The target is a DUF2513 domain-containing protein from a Gemmatimonadales bacterium.

Target sequence: MKRDSILLARILKTIEAAPYDFSDTPLDLDLEGYSEDAIAYHVLLLHEAGMITASTHGISDDGRIRPRPIRLTWKGHEYLERTANGMSEEA

Starting minibinder: SSERVFRRAARGMRRVVRFVERFGPTEEEREFAEEVEDKVYEKLASLPPEKQREYGREFSRIKEIKDKEEHIKRGIKLLKKVLAEQ

Backbone model:
């Protein structure tokens, strides 16, 4: 599966926009136009890169275990800030 | 926004319904989940945002239950709890 930079950004922005309640309950993402597999794969990549914390034992509706996002890390916040600035500077 | 809170709770609920539909050990359990989905959706939509947020968290926590039998049991219990909400 190819890495989709648009989906990565949407996942990060969705997590950033969610209120954080300190319960570490994973977030159920609402992302139109993306399959559950595509979303889970990109959550895995963000977790691997250290940009989010995630649950690694959530069960999807097909019975498979897939990672689920909890919150942004400091690195995840910095990434969003840099890409917002980088888009302005790359013109 | 309160619409995002509702959508998250509804999606969490639908994922639990689909798990019970696919893996419920009896036809009765699988049919129950299918039959109540729309009623649970409408009940959630009628609740104040604080309740929607609380149920959304409950549905999300069910997905963290590794034991399939307990997942189904708790999923059905939570669906019934929402239907009983006043």
């Amino acid at each position: 599966m190819k890495r989709d930079s648009i989906l990565l950004a949407r996942i990060l922005k969705t997590i950033e926009a969610a209120p954080y309640d300190f319960s570490d309950t994973p977030l159920d993402l609402d992302l139109e136009g993306y399959s559950e597999d595509a979303i889970a794969y990109h959550v895995l990549l963000l977790h691997e890169a250290g940009m989010i914390t995630a649950s690694t034992h959530g069960i999807s509706d097909d019975g498979r275990i897939r990672p689920r996002p909890i919150r942004l890390t400091w690195k995840g916040h910095e990434y969003l800030e840099r890409t917002a600035n980088g888009m302005s500077e790359e013109a | 926004s309160s619409e995002r809170v509702f959508r998250r709770a509804a999606r969490g609920m639908r994922r639990v319904v689909r798990f019970v539909e696919r893996f419920g050990p009896t036809e009765e359990e699988r049919e129950f989940a299918e039959e109540v989905e729309d009623k649970v959706y409408e009940k959630l939509a009628s609740l104040p945002p604080e309740k929607q947020r609380e149920y959304g968290r409950e549905f999300s926590r069910i997905k963290e239950i590794k034991d399939k039998e307990e997942h189904i049991k708790r999923g059905i219990k939570l669906l019934k709890k929402v239907l009983a909400e006043q």

All structures and binding effects described here are computed predictions, not laboratory measurements.

Q: Is the interaction with the target likely to be reinforced by K63L+K66P?

A: No, it is predicted to stay about the same. On the binder's third helix, Leu63 gives up the salt bridge from Lys63 to target Asp28, but also removes a positive charge from beside target Arg68. In the following loop, Lys66 rests against target His57, whereas Pro66 only grazes target Ile59. Gains and losses may cancel, and the starting sequence remains the working design.

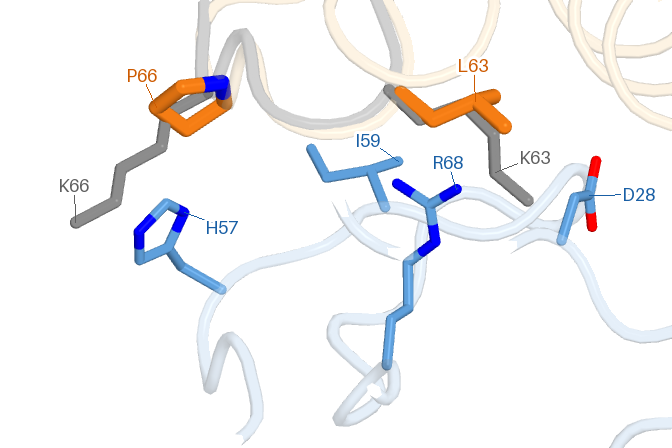
K63L+K66P beside target Asp28, His57, Ile59 and Arg68, with old side chains in gray, new ones in orange and target residues in blue. Throughout, dashed lines are the polar contacts of just the one model drawn; the text goes by what most predictions agree on, which may be fewer bonds.

Q: Is the R7A+G12L variant a poorer binder than the working design?

A: Yes, it is predicted to be poorer, and it is dropped. In the first helix, Arg7 forms a salt bridge with target Asp30, and Gly12 brushes target Asp28. Alanine cannot keep that bridge and leucine may crowd its surroundings, but the variant has no reliable placement on the target to confirm either explanation.

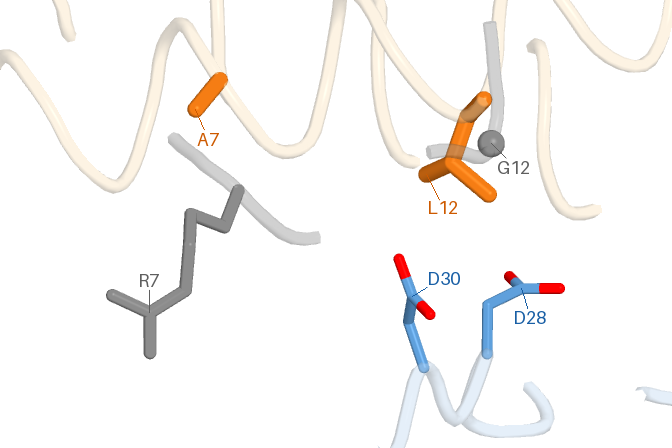
R7A+G12L with target Asp28 and Asp30.

Q: Assuming the R18Y+R22H variant were built, would it beat the working design?

A: Probably not; it is expected to fall short. Further along the first helix, Arg18 lies against target Asp61, and Arg22 hydrogen bonds to that residue's backbone. The new contacts are uncertain, but this acidic target loop plausibly prefers long, positive side chains to mostly neutral rings. Both arginines stay.

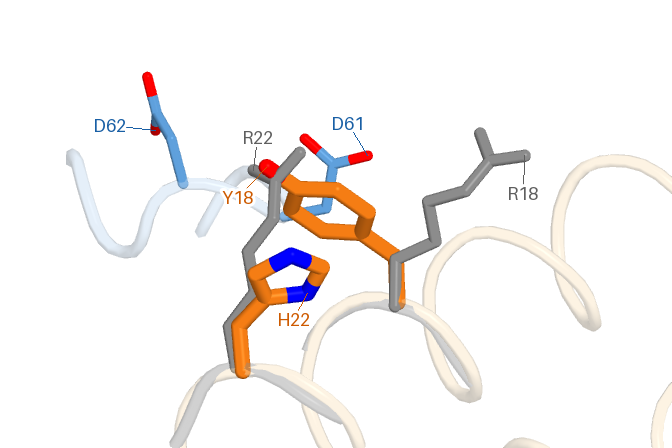
R18Y+R22H overlaid on the earlier design's pose, with target Asp61 and Asp62.

Q: Would the binder bind better or worse after R4F+F23I?

A: Worse, according to the prediction, so neither replacement is kept. At opposite ends of the first helix, Arg4 hardly reaches target Ala17, while Phe23 sits against target Asp62 and Gly63. Branched isoleucine may cover that loop less well than a flat ring, though the variant's position is unclear and Phe4 could share the blame.

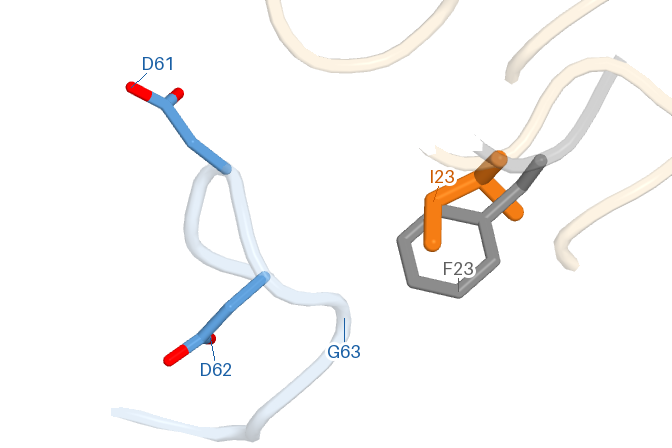
F23I with target Asp61, Asp62 and Gly63.

Q: What is the binding consequence of R22S?

A: Reduced binding is predicted. Serine is probably too short to reach the backbone of target Asp61 as Arg22 does, and the binder no longer settles into a clear position. Because this replacement comes alone, it points directly to the value of Arg22, which stays.

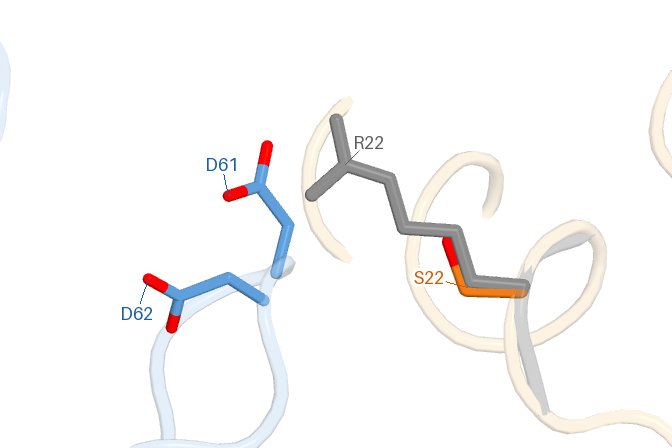
R22S overlaid on the earlier design's pose, with target Asp61 and Asp62.

Q: Is R57K+K66Q likely to reinforce the interaction?

A: Yes, it is predicted to, and this variant becomes the working design. On the third helix, Lys57 preserves the salt bridge that arginine makes with target Asp21 and also leans on target Thr25. In the loop, Gln66 trades lysine's packing against target His57 for a hydrogen bond to its backbone, a natural job for an amide. Either replacement, or both, could supply the gain.

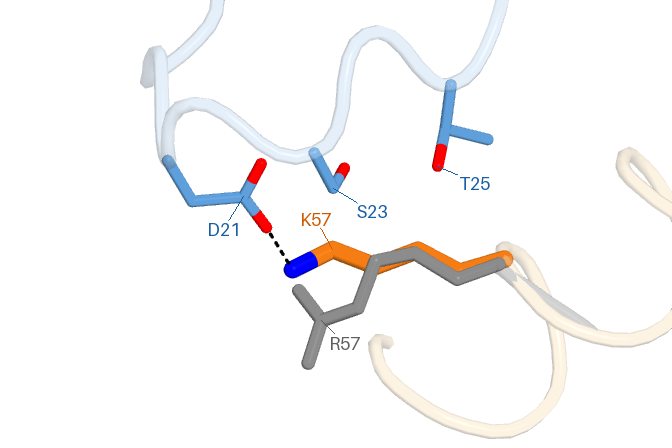
R57K with target Asp21, Ser23 and Thr25.

Q: Is the F23R+V36I variant a poorer binder than the working design?

A: Yes, it is modelled as far poorer and is set aside. It removes the Phe23 ring from target Asp62 and Gly63, and no dependable arrangement emerges. Val36, in the second helix, has no consistent target contact, so any harm from isoleucine would presumably act through the binder's own packing. The effects cannot be separated.

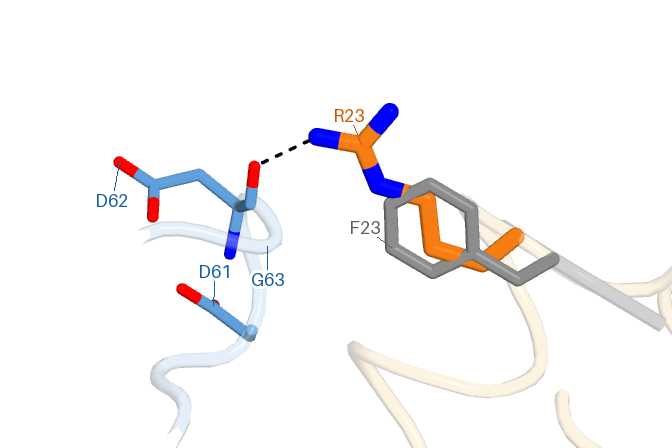
F23R with target Asp61, Asp62 and Gly63.

Q: If the K63Q variant were built, would it beat the working design?

A: Most likely yes, the prediction says, and it is carried forward. Gln63 swaps the salt bridge to target Asp28 for a hydrogen bond, while keeping the backbone bond to target Ile59 and the packing against target Arg68. Relief of repulsion from Arg68 is a plausible reason. Leu63 removes the same charge, but its partner Pro66 may mask the benefit. Elsewhere, binder Arg11 gains a salt bridge to target Glu36, binder Arg15 comes close to target Arg68, and binder Arg61 loses a hydrogen bond to target Thr25.

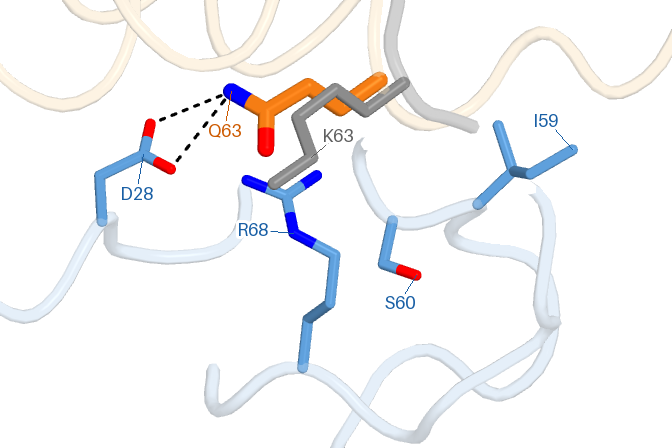
K63Q with target Asp28, Ile59, Ser60 and Arg68.

Q: Would binding be better or worse after R8I+F23Y?

A: Much worse in the model, so the working design stands. Position 8, in the first helix, only skims the target with either side chain. Tyr23 keeps the ring against target Asp62 and Gly63 and adds a hydrogen bond to the Asp62 backbone, while binder Arg11 switches its salt bridge from target Glu36 to Asp30. These contacts do not explain so large a drop.

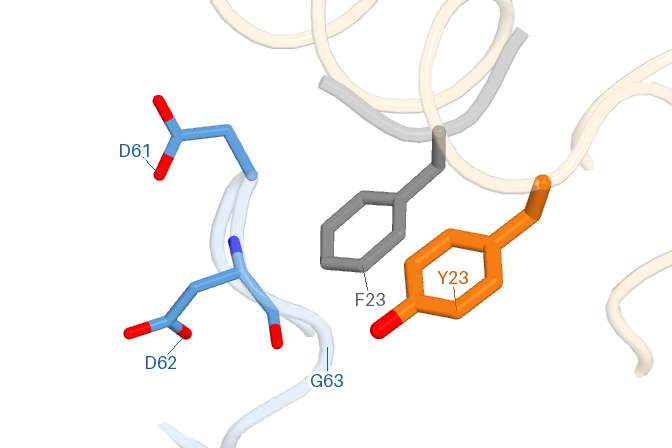
F23Y with target Asp61, Asp62 and Gly63.

Q: In brief, what does Q66N+H71M do to binding?

A: It greatly reduces predicted binding and is discarded. Gln66 hydrogen bonds to the backbone of target His57 and touches target Ile65, and the shorter asparagine may not span that gap. His71, in the fourth helix, only brushes target Ile59, but with the variant's placement unresolved, methionine cannot be cleared of blame.

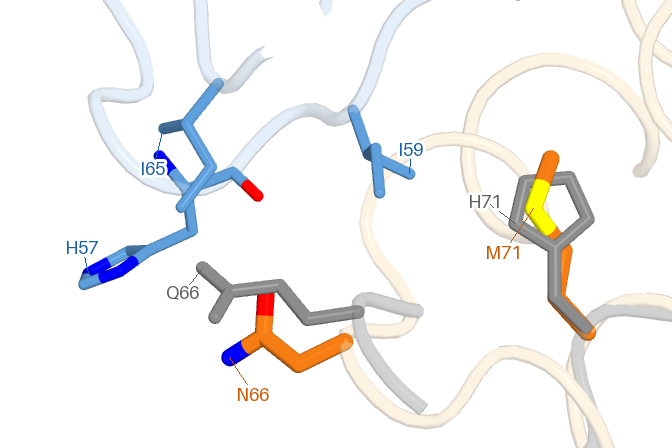
Q66N+H71M overlaid on the earlier design's pose, with target His57, Ile59 and Ile65.

Q: Is the interaction likely to be reinforced by S60D?

A: No, it is predicted to be severely undermined. The binder's Ser60, on the third helix, hydrogen bonds to the backbone of target Pro26 and engages target Arg68 through both backbone and side chain. Aspartate might look like a good partner for arginine, yet no convincing complex forms. The site probably needs a small, neutral hydrogen bond donor, and serine stays.

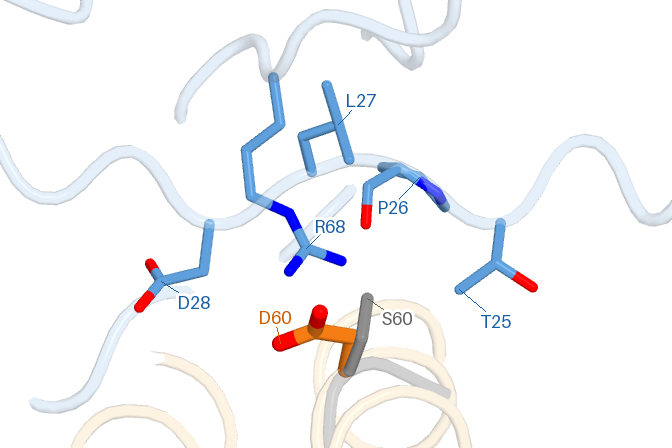
S60D with target Thr25, Pro26, Leu27, Asp28 and Arg68.

Q: Is the R11V+Q63A variant a poorer binder than the working design?

A: No, it is a better binder by prediction, and both replacements are adopted. In the first helix, Val11 loses arginine's salt bridge to target Glu36 but nestles against target Asp30 as well as Asp28. Ala63 gives up the hydrogen bond to Asp28 while retaining the backbone bond to target Ile59 and contact with target Arg68. Binder Arg15 also gains contact with target Asp61. Smaller side chains may let the surfaces fit more closely.

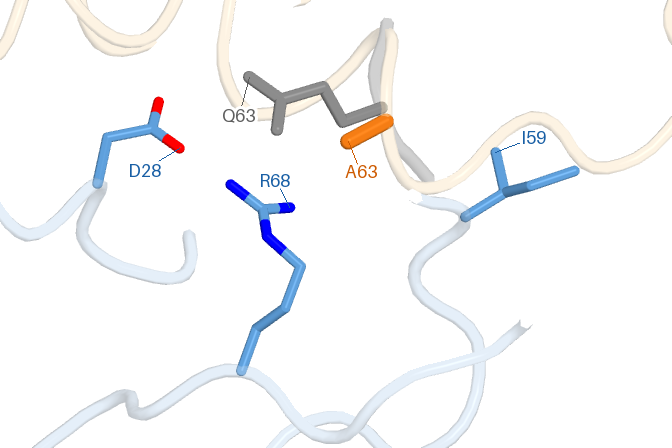
Q63A with target Asp28, Ile59 and Arg68.

Q: Assuming R7L+E64R were built, would it outdo the working design?

A: Probably not; it is expected to fall far short and is not kept. Leucine cannot reproduce the salt bridge from Arg7 to target Asp30. On the third helix, Glu64 rests on target Pro26, hydrogen bonds to target Ser55 and pairs with target Arg68, so reversing its charge likely turns attraction into repulsion. The new geometry is too uncertain to read.

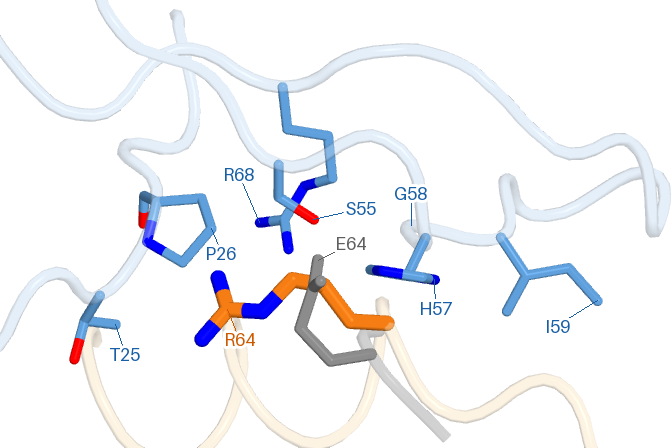
E64R overlaid on the earlier design's pose, with target residues including Pro26, Ser55, His57 and Arg68.

Q: Would the binder bind better or worse after R8S+R61Q?

A: Better, as modelled, making this the working design. Ser8 exchanges arginine's packing against target Leu27 for a hydrogen bond to the backbone of target Asp28. On the third helix, Gln61 hydrogen bonds to target Thr25, which Arg61 only grazes. Binder Ala63 loses contact with target Arg68, while binder Arg15, Arg53 and His71 gain contact with target Ser60, Pro19 and Ile59, respectively. Shorter polar side chains seem to suit this target loop, though neither is tested alone.

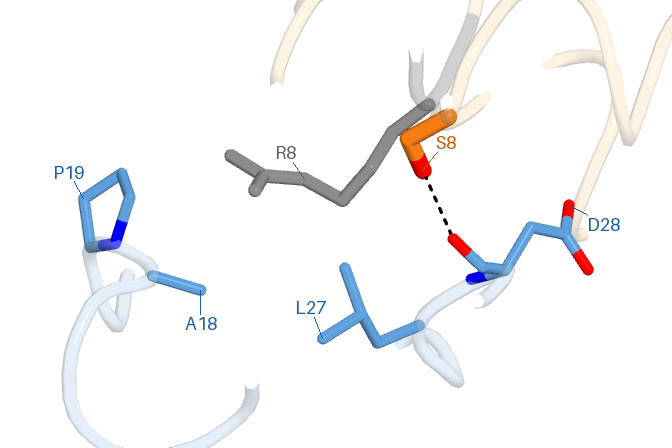
R8S with target Ala18, Pro19, Leu27 and Asp28.

Q: How would you summarise the effect of R53Q+E64R on binding?

A: Sharply reduced binding is predicted, and the variant is rejected. Glutamine may lose the contact that Arg53, on the third helix, makes with target Pro19, and Arg64 again removes the acidic partner of target Arg68. No trustworthy pose results, but the recurring charge reversal is the stronger suspect.

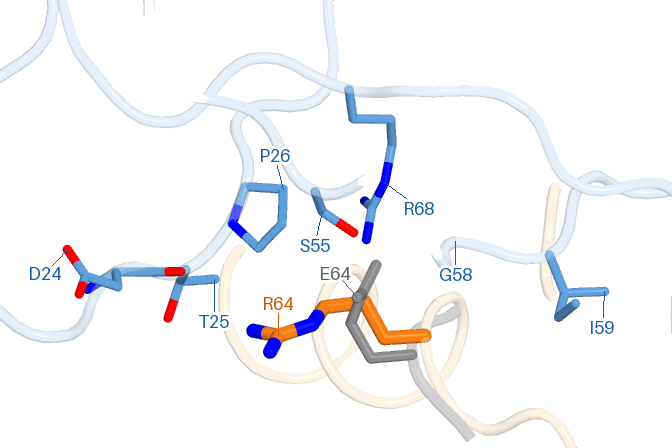
E64R overlaid on the earlier design's pose, with target residues including Asp24, Pro26, Ser55 and Arg68.

Q: Is F23D+E64K likely to reinforce the interaction?

A: No, it is expected to undermine it badly, so the working design is unchanged. Asp23 puts a negative charge where the ring meets target Asp62 and Gly63, and Lys64 puts a positive one where glutamate pairs with target Arg68. Both could cause repulsion, although the binder cannot be placed with any certainty.

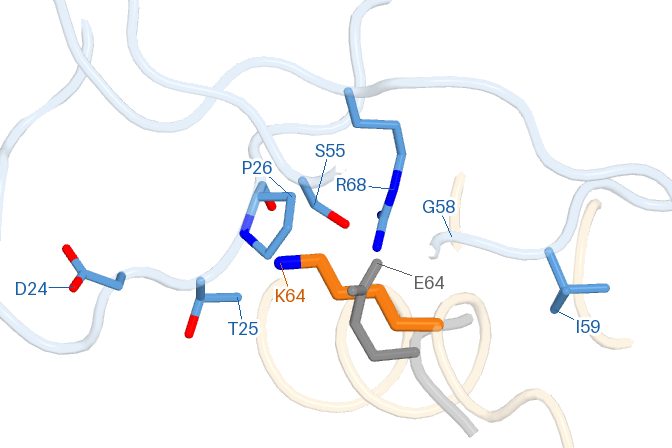
E64K overlaid on the earlier design's pose, with target residues including Pro26, Ser55 and Arg68.

The best design overall carries R8S+R11V+R57K+R61Q+K63A+K66Q and is predicted to bind far better than the start, with a confidently modelled interface.

Final sequence: SSERVFRSAAVGMRRVVRFVERFGPTEEEREFAEEVEDKVYEKLASLPPEKQREYGKEFSQIAEIQDKEEHIKRGIKLLKKVLAEQ

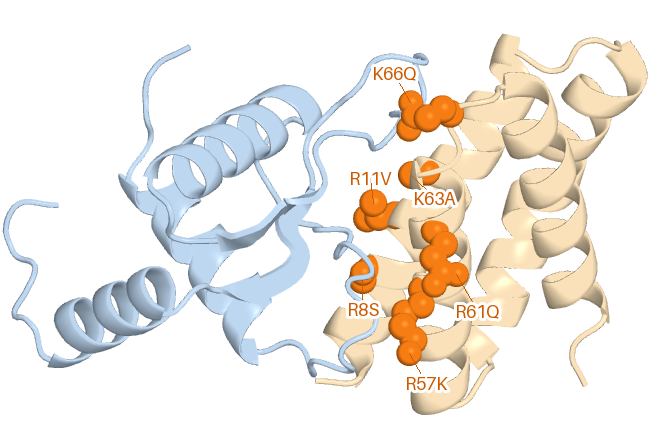
The final complex, with the target in pale blue, the binder in pale orange and side chains that differ from the start as orange spheres.

So what does this target want? Along the binder's first helix, the predictions favor arginines facing acidic loops: Arg7 at target Asp30, Arg15 at Asp28, and Arg18 and Arg22 at Asp61 and Asp62. The rings of binder Phe19 and Phe23 cover the target loop from Ile59 to Gly63, while a small polar residue at position 8 and a compact nonpolar one at 11 appear to fit well.

On the third helix, they favor a positive Lys57 for target Asp21, a small hydroxyl at 60 for target Pro26 and Arg68, an uncharged residue at 63, and an acidic Glu64 for target Ser55 and Arg68. Glutamines at 61 and at loop position 66 offer hydrogen bonds to target Thr25 and the His57 backbone.

The clearest things to avoid are serine at binder position 22 and aspartate at 60, each unfavorable on its own. Every variant that replaces Phe23 or Arg7, or makes position 64 positive, also loses predicted binding, though always alongside another replacement.